# Side-chain substitutions in a nanobody against a DUF6869 protein

The starting design is a nanobody whose three binding loops (CDRs) rest on a largely helical face of a DUF6869 domain-containing protein from Arenicella xantha. All structures here are modelled, so read every effect on binding as a prediction, not a measurement.

Target: MAYAEGVEHDPSNEAIQEFIDVTYDEPEISWKAILEIMSRGPNERVIGALSAGPLEDIIHYHGDAFIERIEEQARNDPSFRHLLGGVWRGGSIEIWNRVIKARNYKSW

Starting nanobody: DVQLQESGGGLVQAGGSLRLSCAASGSISSFFRTGWWRQAPGKEREFVARINLFGRPVLADSVKGRFTISIDSAENTLALQMNRLKPEDTAVYYCFAWDGTMYWGQGTQVTVSS

The two are predicted to dock like this:
């Protein structure tokens, strides 16, 4: 029933499309999806979309619930620290300061 | 090269409304963020609002409840609906788009008279 697009097959595009189908009212699902996509070694376009979209939205709307997990993931995963570098200011000042520290004050 | 063009600025009385539009030369859905900044005379540029490719907005506290940001995919435009305007909203409003590179429009003047 679902059509495959005529676009050349790119696993990173498929991951982005799956994520678009997930609602932001479910931040736990979004969090797991971000980590799964990052584990696949995505290209820079996917990384940009994840940082500007679901990760930034989690920080802005659900920062209190996720900040400790964000900090822990950033400590243990250089790719996730890089992903945080694309997030623009969001959440409370307290949350934002912790995000900046978690990414070693690096942005891209 | 990406080009952004604002429209809809003008003079309005306090309490009134304006709708700004930003047209892009390429597909607006290709950007990860689009939005608006403003600059009043003698002040630094100030964030107003942005919307990401997933349709989630972020608005500055000073405009929350009064301004709405949206993308019209059919018209390939970004819009800023500005309600209950105040003299403090007087500024040049700049559209921006970001896909890893920052693009700016030329700006449109909004003047709110008391």
């Amino acid at each position: 029933m679902a059509y495959a697009e005529g676009v050349e097959h790119d696993p990173s595009n498929e991951a982005i499309q799956e994520f678009i189908d997930v609602t932001y009212d479910e931040p736990e699902i979004s969090w797991k999806a971000i980590l799964e996509i990052m584990s696949r070694g995505p290209n820079e376009r996917v990384i940009g979309a994840l940082s500007a979209g679901p990760l930034e939205d989690i920080i802005h709307y659900h920062g209190d619930a996720f900040i400790e997990r964000i900090e822990e993931q950033a400590r243990n995963d250089p790719s996730f620290r890089h992903l945080l570098g694309g997030v623009w200011r969001g959440g409370s000042i307290e949350i934002w300061n912790r995000v900046i520290k978690a990414r070693n004050y690096k942005s891209w | 090269d990406v080009q952004l063009q604002e429209s809809g600025g003008g003079l309005v009385q306090a309490g009134g409304s304006l709708r700004l539009s930003c047209a892009a030369s390429g597909s607006i859905s290709s950007f990860f963020r689009t939005g608006w900044w403003r600059q009043a005379p003698g002040k630094e540029r100030e964030f107003v609002a942005r919307i990401n490719l997933f349709g989630r907005p972020v608005l500055a506290d000073s405009v929350k409840g009064r301004f709405t940001i949206s993308i019209d995919s059919a018209e390939n435009t970004l819009a800023l609906q500005m309600n209950r305007l105040k003299p403090e909203d007087t500024a040049v409003y700049y559209c921006f788009a970001w896909d890893g590179t920052m693009y700016w429009g030329q700006g449109t003047q909004v003047t709110v008279s008391s």

Numbering runs sequentially along each chain, without an antibody scheme. In CDR1, F32 lies against the target helix carrying G48 and A49. The binder's R33 and R50 form salt bridges with target E56, while F54 in CDR2 meets target I20, Y24 and P54. From CDR3, F96, W98 and M102 gather around target W88.

Each mutant is compared with the parent sequence, the best design up to that point.

## L53V and G100R

With L53V in CDR2 and G100R in CDR3, the mutant comes out ahead in the prediction and becomes the parent sequence. Position 53 only grazes the target with either residue. Glycine 100 has no stable partner, whereas arginine reaches target G48 and W108 and pairs with acidic E44. That reach plausibly explains the gain, though this pair cannot separate the two effects.

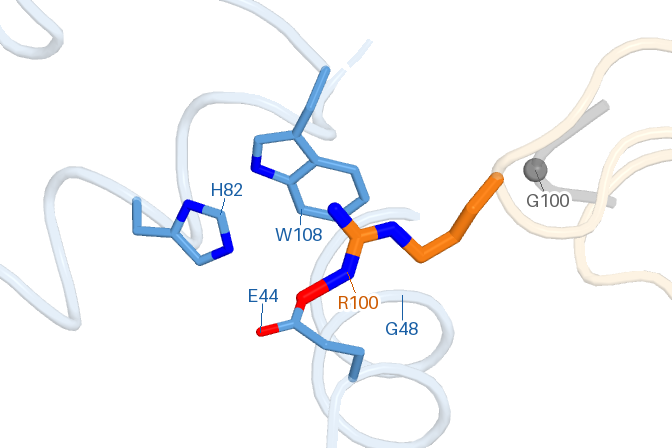
G100R, with the old residue in gray, the new side chain in orange, and target E44, G48, H82 and W108 in blue. Here and below, any dashes link polar atoms that lie close in one sampled model; the text counts only contacts that most of the models share.

## W98I

The CDR3 mutant W98I is predicted to bind far more weakly, so tryptophan stays. Its broad ring rests against target W88 and W108, which a small, branched isoleucine probably cannot cover. The mutant cannot be placed reliably, leaving its own contacts unknown.

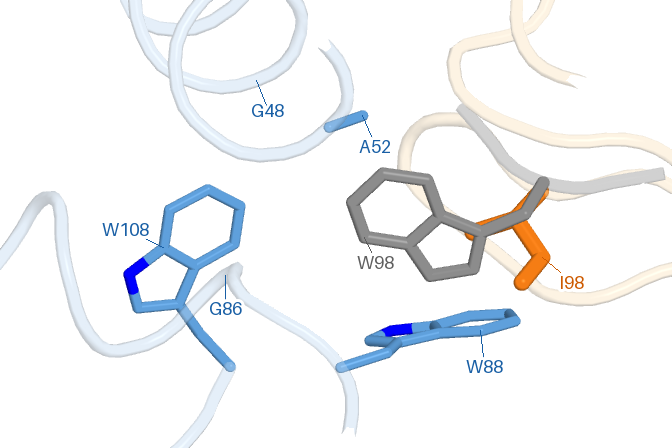
W98I laid onto the parent's pose, with target residues including W88 and W108.

## V53L

Restoring leucine in CDR2 through V53L is computed to be favorable and is carried forward. Valine only brushes target I20, while the longer leucine settles against target A49, as does the binder's F54. The parent sequence now differs from the start only by G100R, which isolates that substitution as a predicted gain.

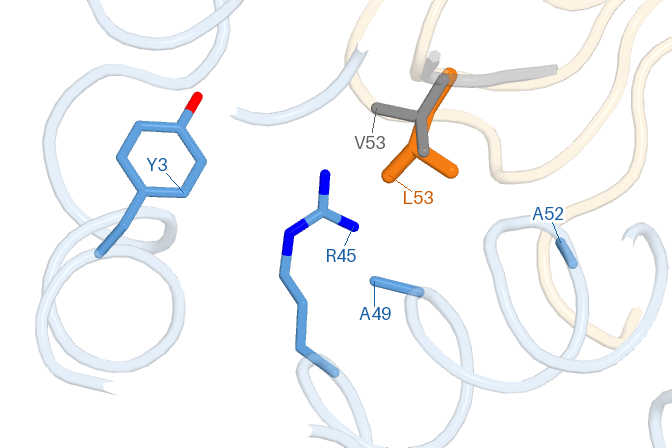
V53L beside target Y3, R45, A49 and A52.

## S29T

S29T in CDR1 leaves the prediction essentially unchanged and is not kept. Serine and threonine both merely skim target R45, so the added methyl group seems to have little to do.

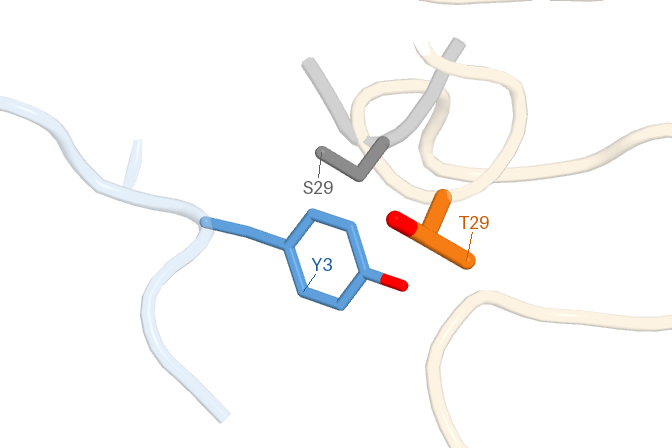
S29T shown with target Y3.

## S30R and L53G

Combining S30R in CDR1 with L53G in CDR2 weakens the modelled interaction, and both are dropped. Position 30 keeps its backbone hydrogen bond to target R45, which needs no particular side chain. Glycine 53 gives up the contact with target A49, the likelier source of the loss.

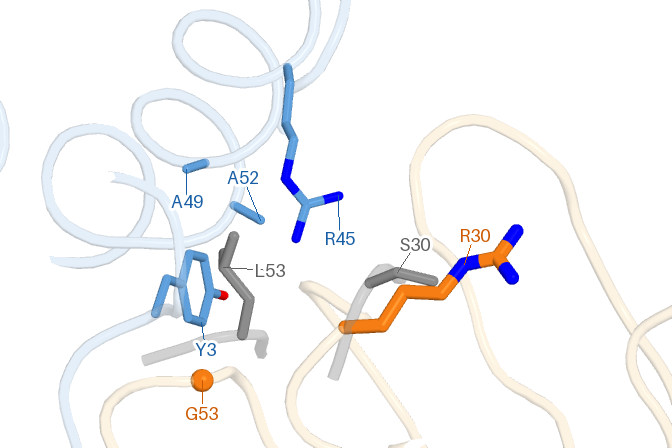
S30R and L53G with target Y3, R45, A49 and A52.

## F32L and F54L

The mutant carrying F32L in CDR1 and F54L in CDR2 is predicted to bind more tightly and becomes the parent sequence. L32 keeps target G48 and A49 but leaves R45. L54 releases target I20 and A49, retains G53 and P54, and gains a backbone hydrogen bond to Y24. The binder's N52 also bonds to target D57. Smaller side chains may let the loops settle, but neither substitution can claim the gain alone.

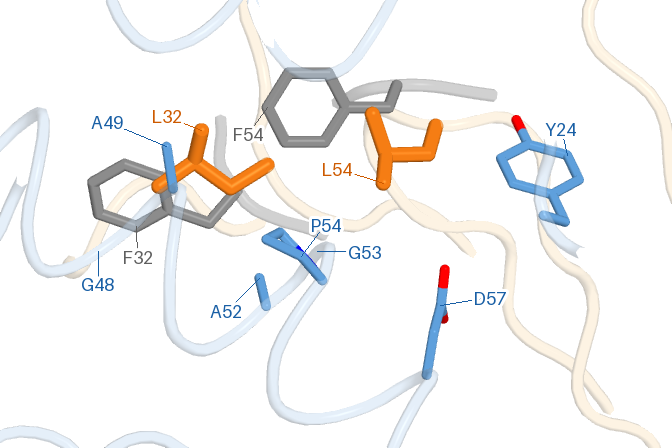
F32L and F54L among target residues including Y24, G48, A49, G53 and P54.

## R56H

R56H in CDR2 is computed to be about neutral, so arginine remains. Histidine still touches target Y24, D57 and Y61, and replaces the salt bridge to D57 with a hydrogen bond. A polar contact appears sufficient in this setting.

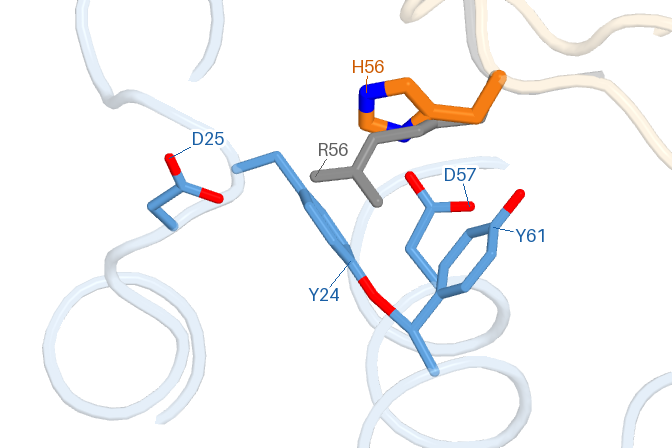
R56H near target Y24, D25, D57 and Y61.

## L54F and R100G

Together, the reversions L54F and R100G come out far behind in the prediction and are discarded. F54 reaches target I16, I20 and A49 but loses the hydrogen bond to Y24. Glycine 100 abandons target E44, G48 and W108. Given the earlier benefit of arginine, its removal probably contributes.

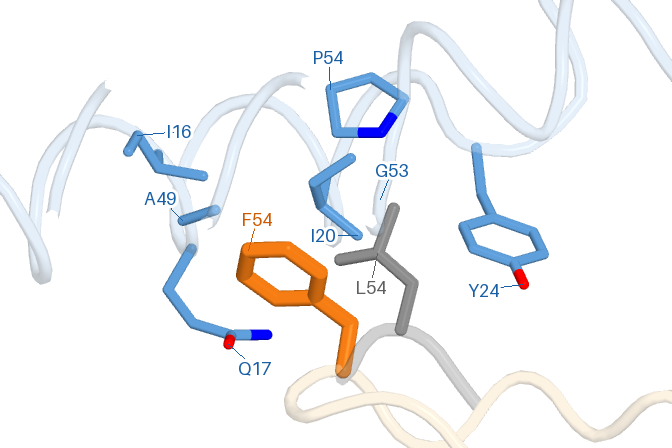
L54F with target residues including I16, I20, Y24, A49 and G53.

## L54A

The modelled interaction gets much weaker with L54A, which is not kept. Alanine touches target I20 but loses G53, P54 and the bond to Y24, while the binder's L53 leaves target A49 and A52. A lone methyl group seems too small to seat this part of CDR2.

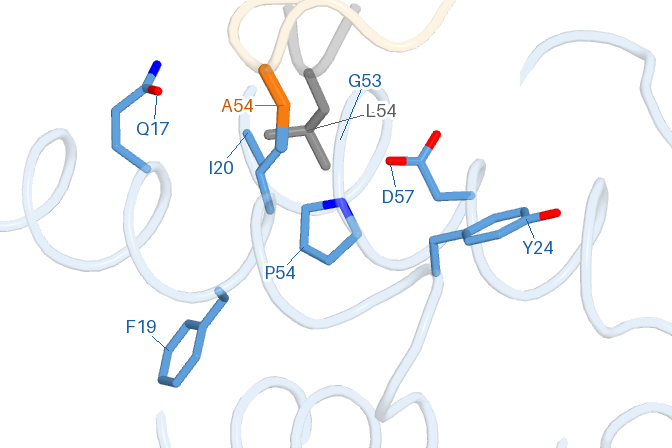
L54A among target residues including I20, Y24, G53 and P54.

## R33K and R56L

Pairing R33K in CDR1 with R56L in CDR2 is computed to be strongly unfavorable, so both arginines stay. R33 ordinarily pairs with target E56, bonds to the G86 backbone and lies against A52 and W88. Lysine keeps the charge but lacks arginine's flat, multi-donor tip, and leucine 56 cannot form the salt bridge to target D57. No dependable pose emerges, and either change could be responsible.

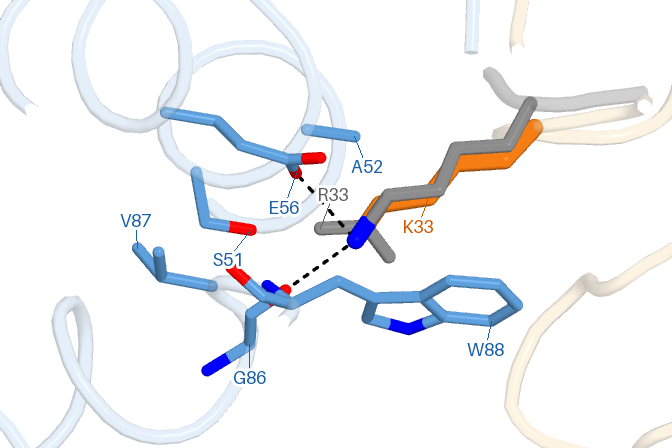
R33K with target residues including A52, E56, G86 and W88.

## L54F and V58L

L54F and V58L, both in CDR2, strengthen the modelled interaction and enter the parent sequence. Phenylalanine trades the backbone bond to target Y24 for packing across Q17, I20, D21, Y24, A49 and G53. Leucine 58 reaches target H60, where valine has no lasting contact. Elsewhere, binder F47 meets target W88 and binder R50 pairs with target D57. L54F has now appeared in both a loss and a gain, so the accompanying substitution matters.

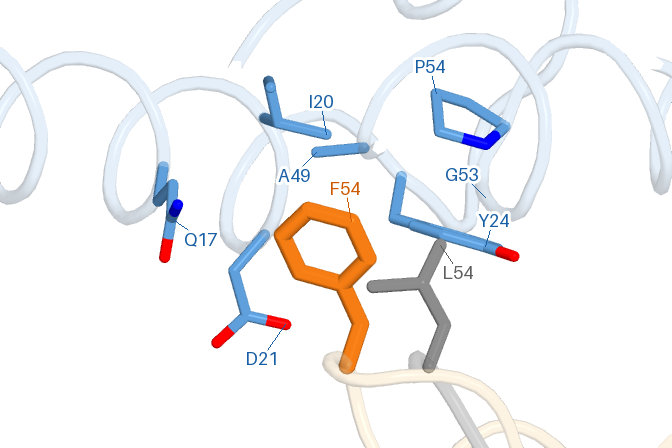
L54F with target Q17, I20, D21, Y24, A49, G53 and P54.

## S30A and L53R

With S30A and L53R, the nanobody is predicted to bind much more weakly, and the parent sequence stands. Alanine 30 preserves the backbone bond to target R45. Arginine 53 leaves target A49 for Y3, and the binder's R50 and N52 each lose a hydrogen bond. A long, charged side chain probably suits this nonpolar spot poorly.

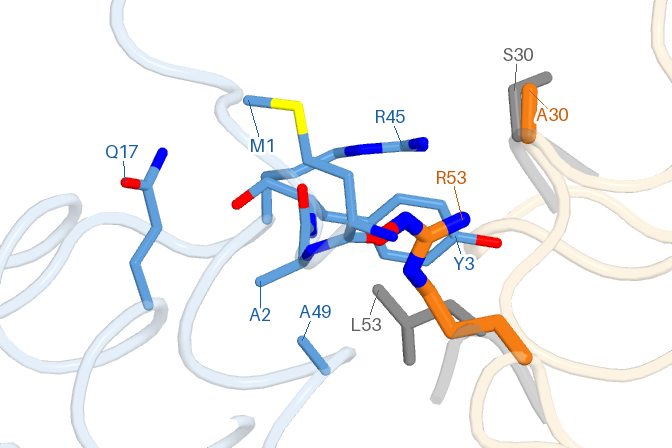
S30A and L53R with target residues including Y3, Q17, R45 and A49.

## L32M and R100L

The pair L32M and R100L falls behind in the prediction and is set aside. Methionine 32 exchanges target A49 for R45. Leucine 100 touches target E44 and R45, but loses W108 along with the salt bridge and hydrogen bond to E44. Those losses offer a plausible explanation, though methionine may contribute.

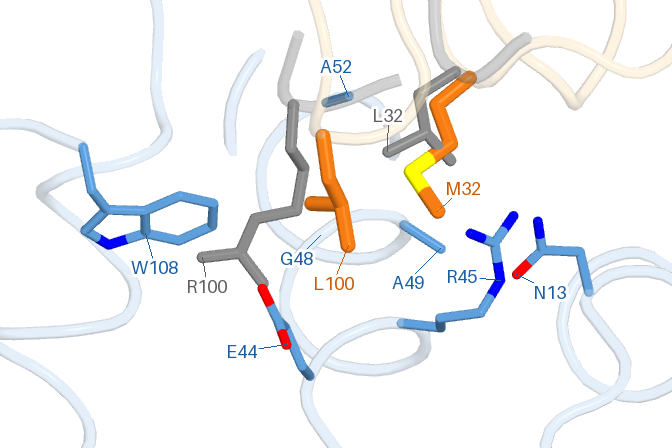
L32M and R100L with target residues including E44, R45, A49 and W108.

## L53F and W98F

Predicted binding holds roughly level with L53F and W98F, and neither is adopted. Position 53 switches from target A49 to Q17, while F98 keeps target W88 but loses W108. Compared with isoleucine at 98, this suggests that an aromatic ring is what counts, although the two substitutions could offset each other.

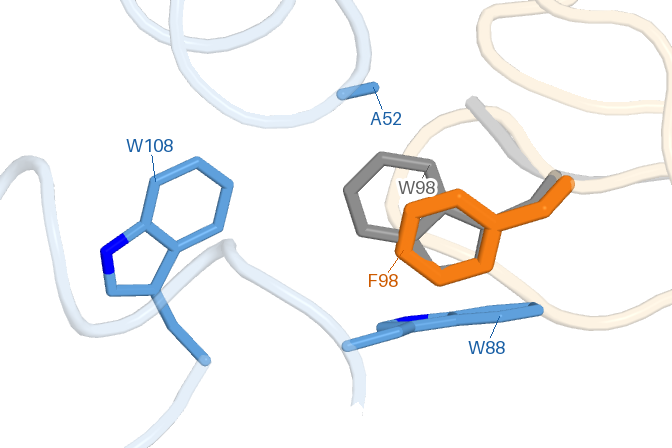
W98F beside target A52, W88 and W108.

## S30H and R100W

S30H with R100W makes little difference to the prediction, leaving the parent sequence in place. Histidine 30 retains the backbone bond to target R45. Tryptophan 100 loses the salt bridge, yet still touches target E44 and W108, bonds to the E44 backbone and adds G48. Reach and a hydrogen-bond donor may therefore matter more than charge.

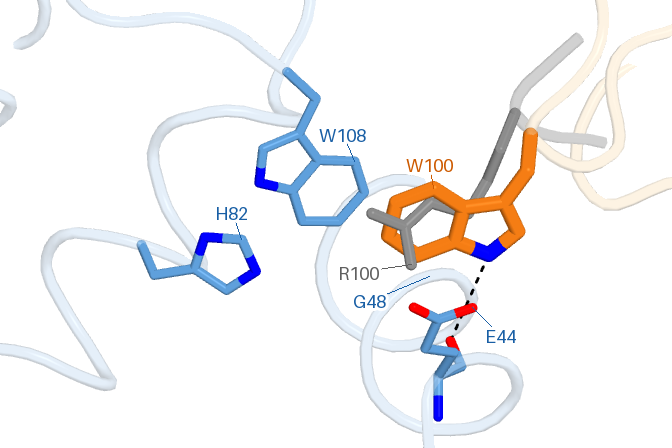
R100W with target E44, G48, H82 and W108.

## F54L and L58Y

The CDR2 substitutions F54L and L58Y are computed to be unfavorable together and are not retained. Leucine 54 covers only target G53 and P54, while tyrosine 58 still meets target H60. The nanobody shifts, separating its F47 from target W88 and breaking the salt bridge from its R50 to target D57. Either reduced coverage at 54 or added bulk at 58 could drive this.

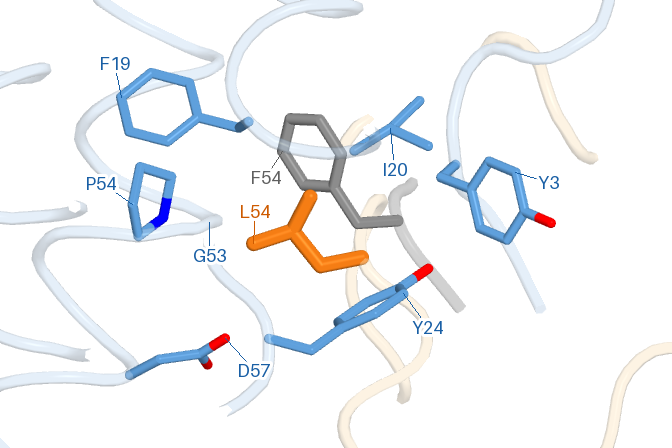
F54L with target residues including I20, Y24, G53, P54 and D57.

## What this target wants from a binder

The best design carries F32L, V58L and G100R. It comes out far ahead of the start in the prediction, with a confidently modelled interface.

Final nanobody: DVQLQESGGGLVQAGGSLRLSCAASGSISSFLRTGWWRQAPGKEREFVARINLFGRPLLADSVKGRFTISIDSAENTLALQMNRLKPEDTAVYYCFAWDRTMYWGQGTQVTVSS

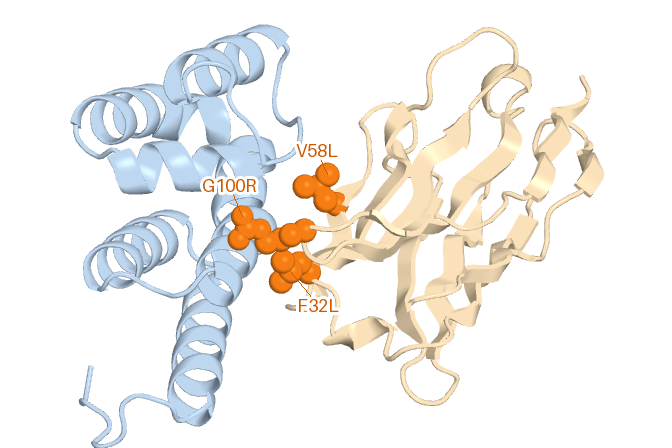
The whole final complex, with the target pale blue, the binder pale orange, and the F32L, V58L and G100R side chains as orange spheres.

The predictions favor a hydrophobic cluster around target W88, built from binder W37, F47, F96, M102 and an aromatic residue at 98. Beside it, binder R33 and R50 meet acidic target E56, with R50 also engaging D57. Binder position 100 appears to want a large hydrogen-bond donor, arginine or tryptophan, spanning target E44 and W108.

Along the target helices, the predictions favor binder leucines at 32, 53 and 58 and a substantial hydrophobic residue at 54, with phenylalanine in the best combination. Binder positions 29 and 30 look tolerant, and 56 accepts histidine where tested. The clearest choices to avoid are alanine at 54, isoleucine at 98, valine at 53 and glycine at 100. Paired substitutions also argue, less directly, against glycine or arginine at 53, leucine at 100, and combining R33K with R56L.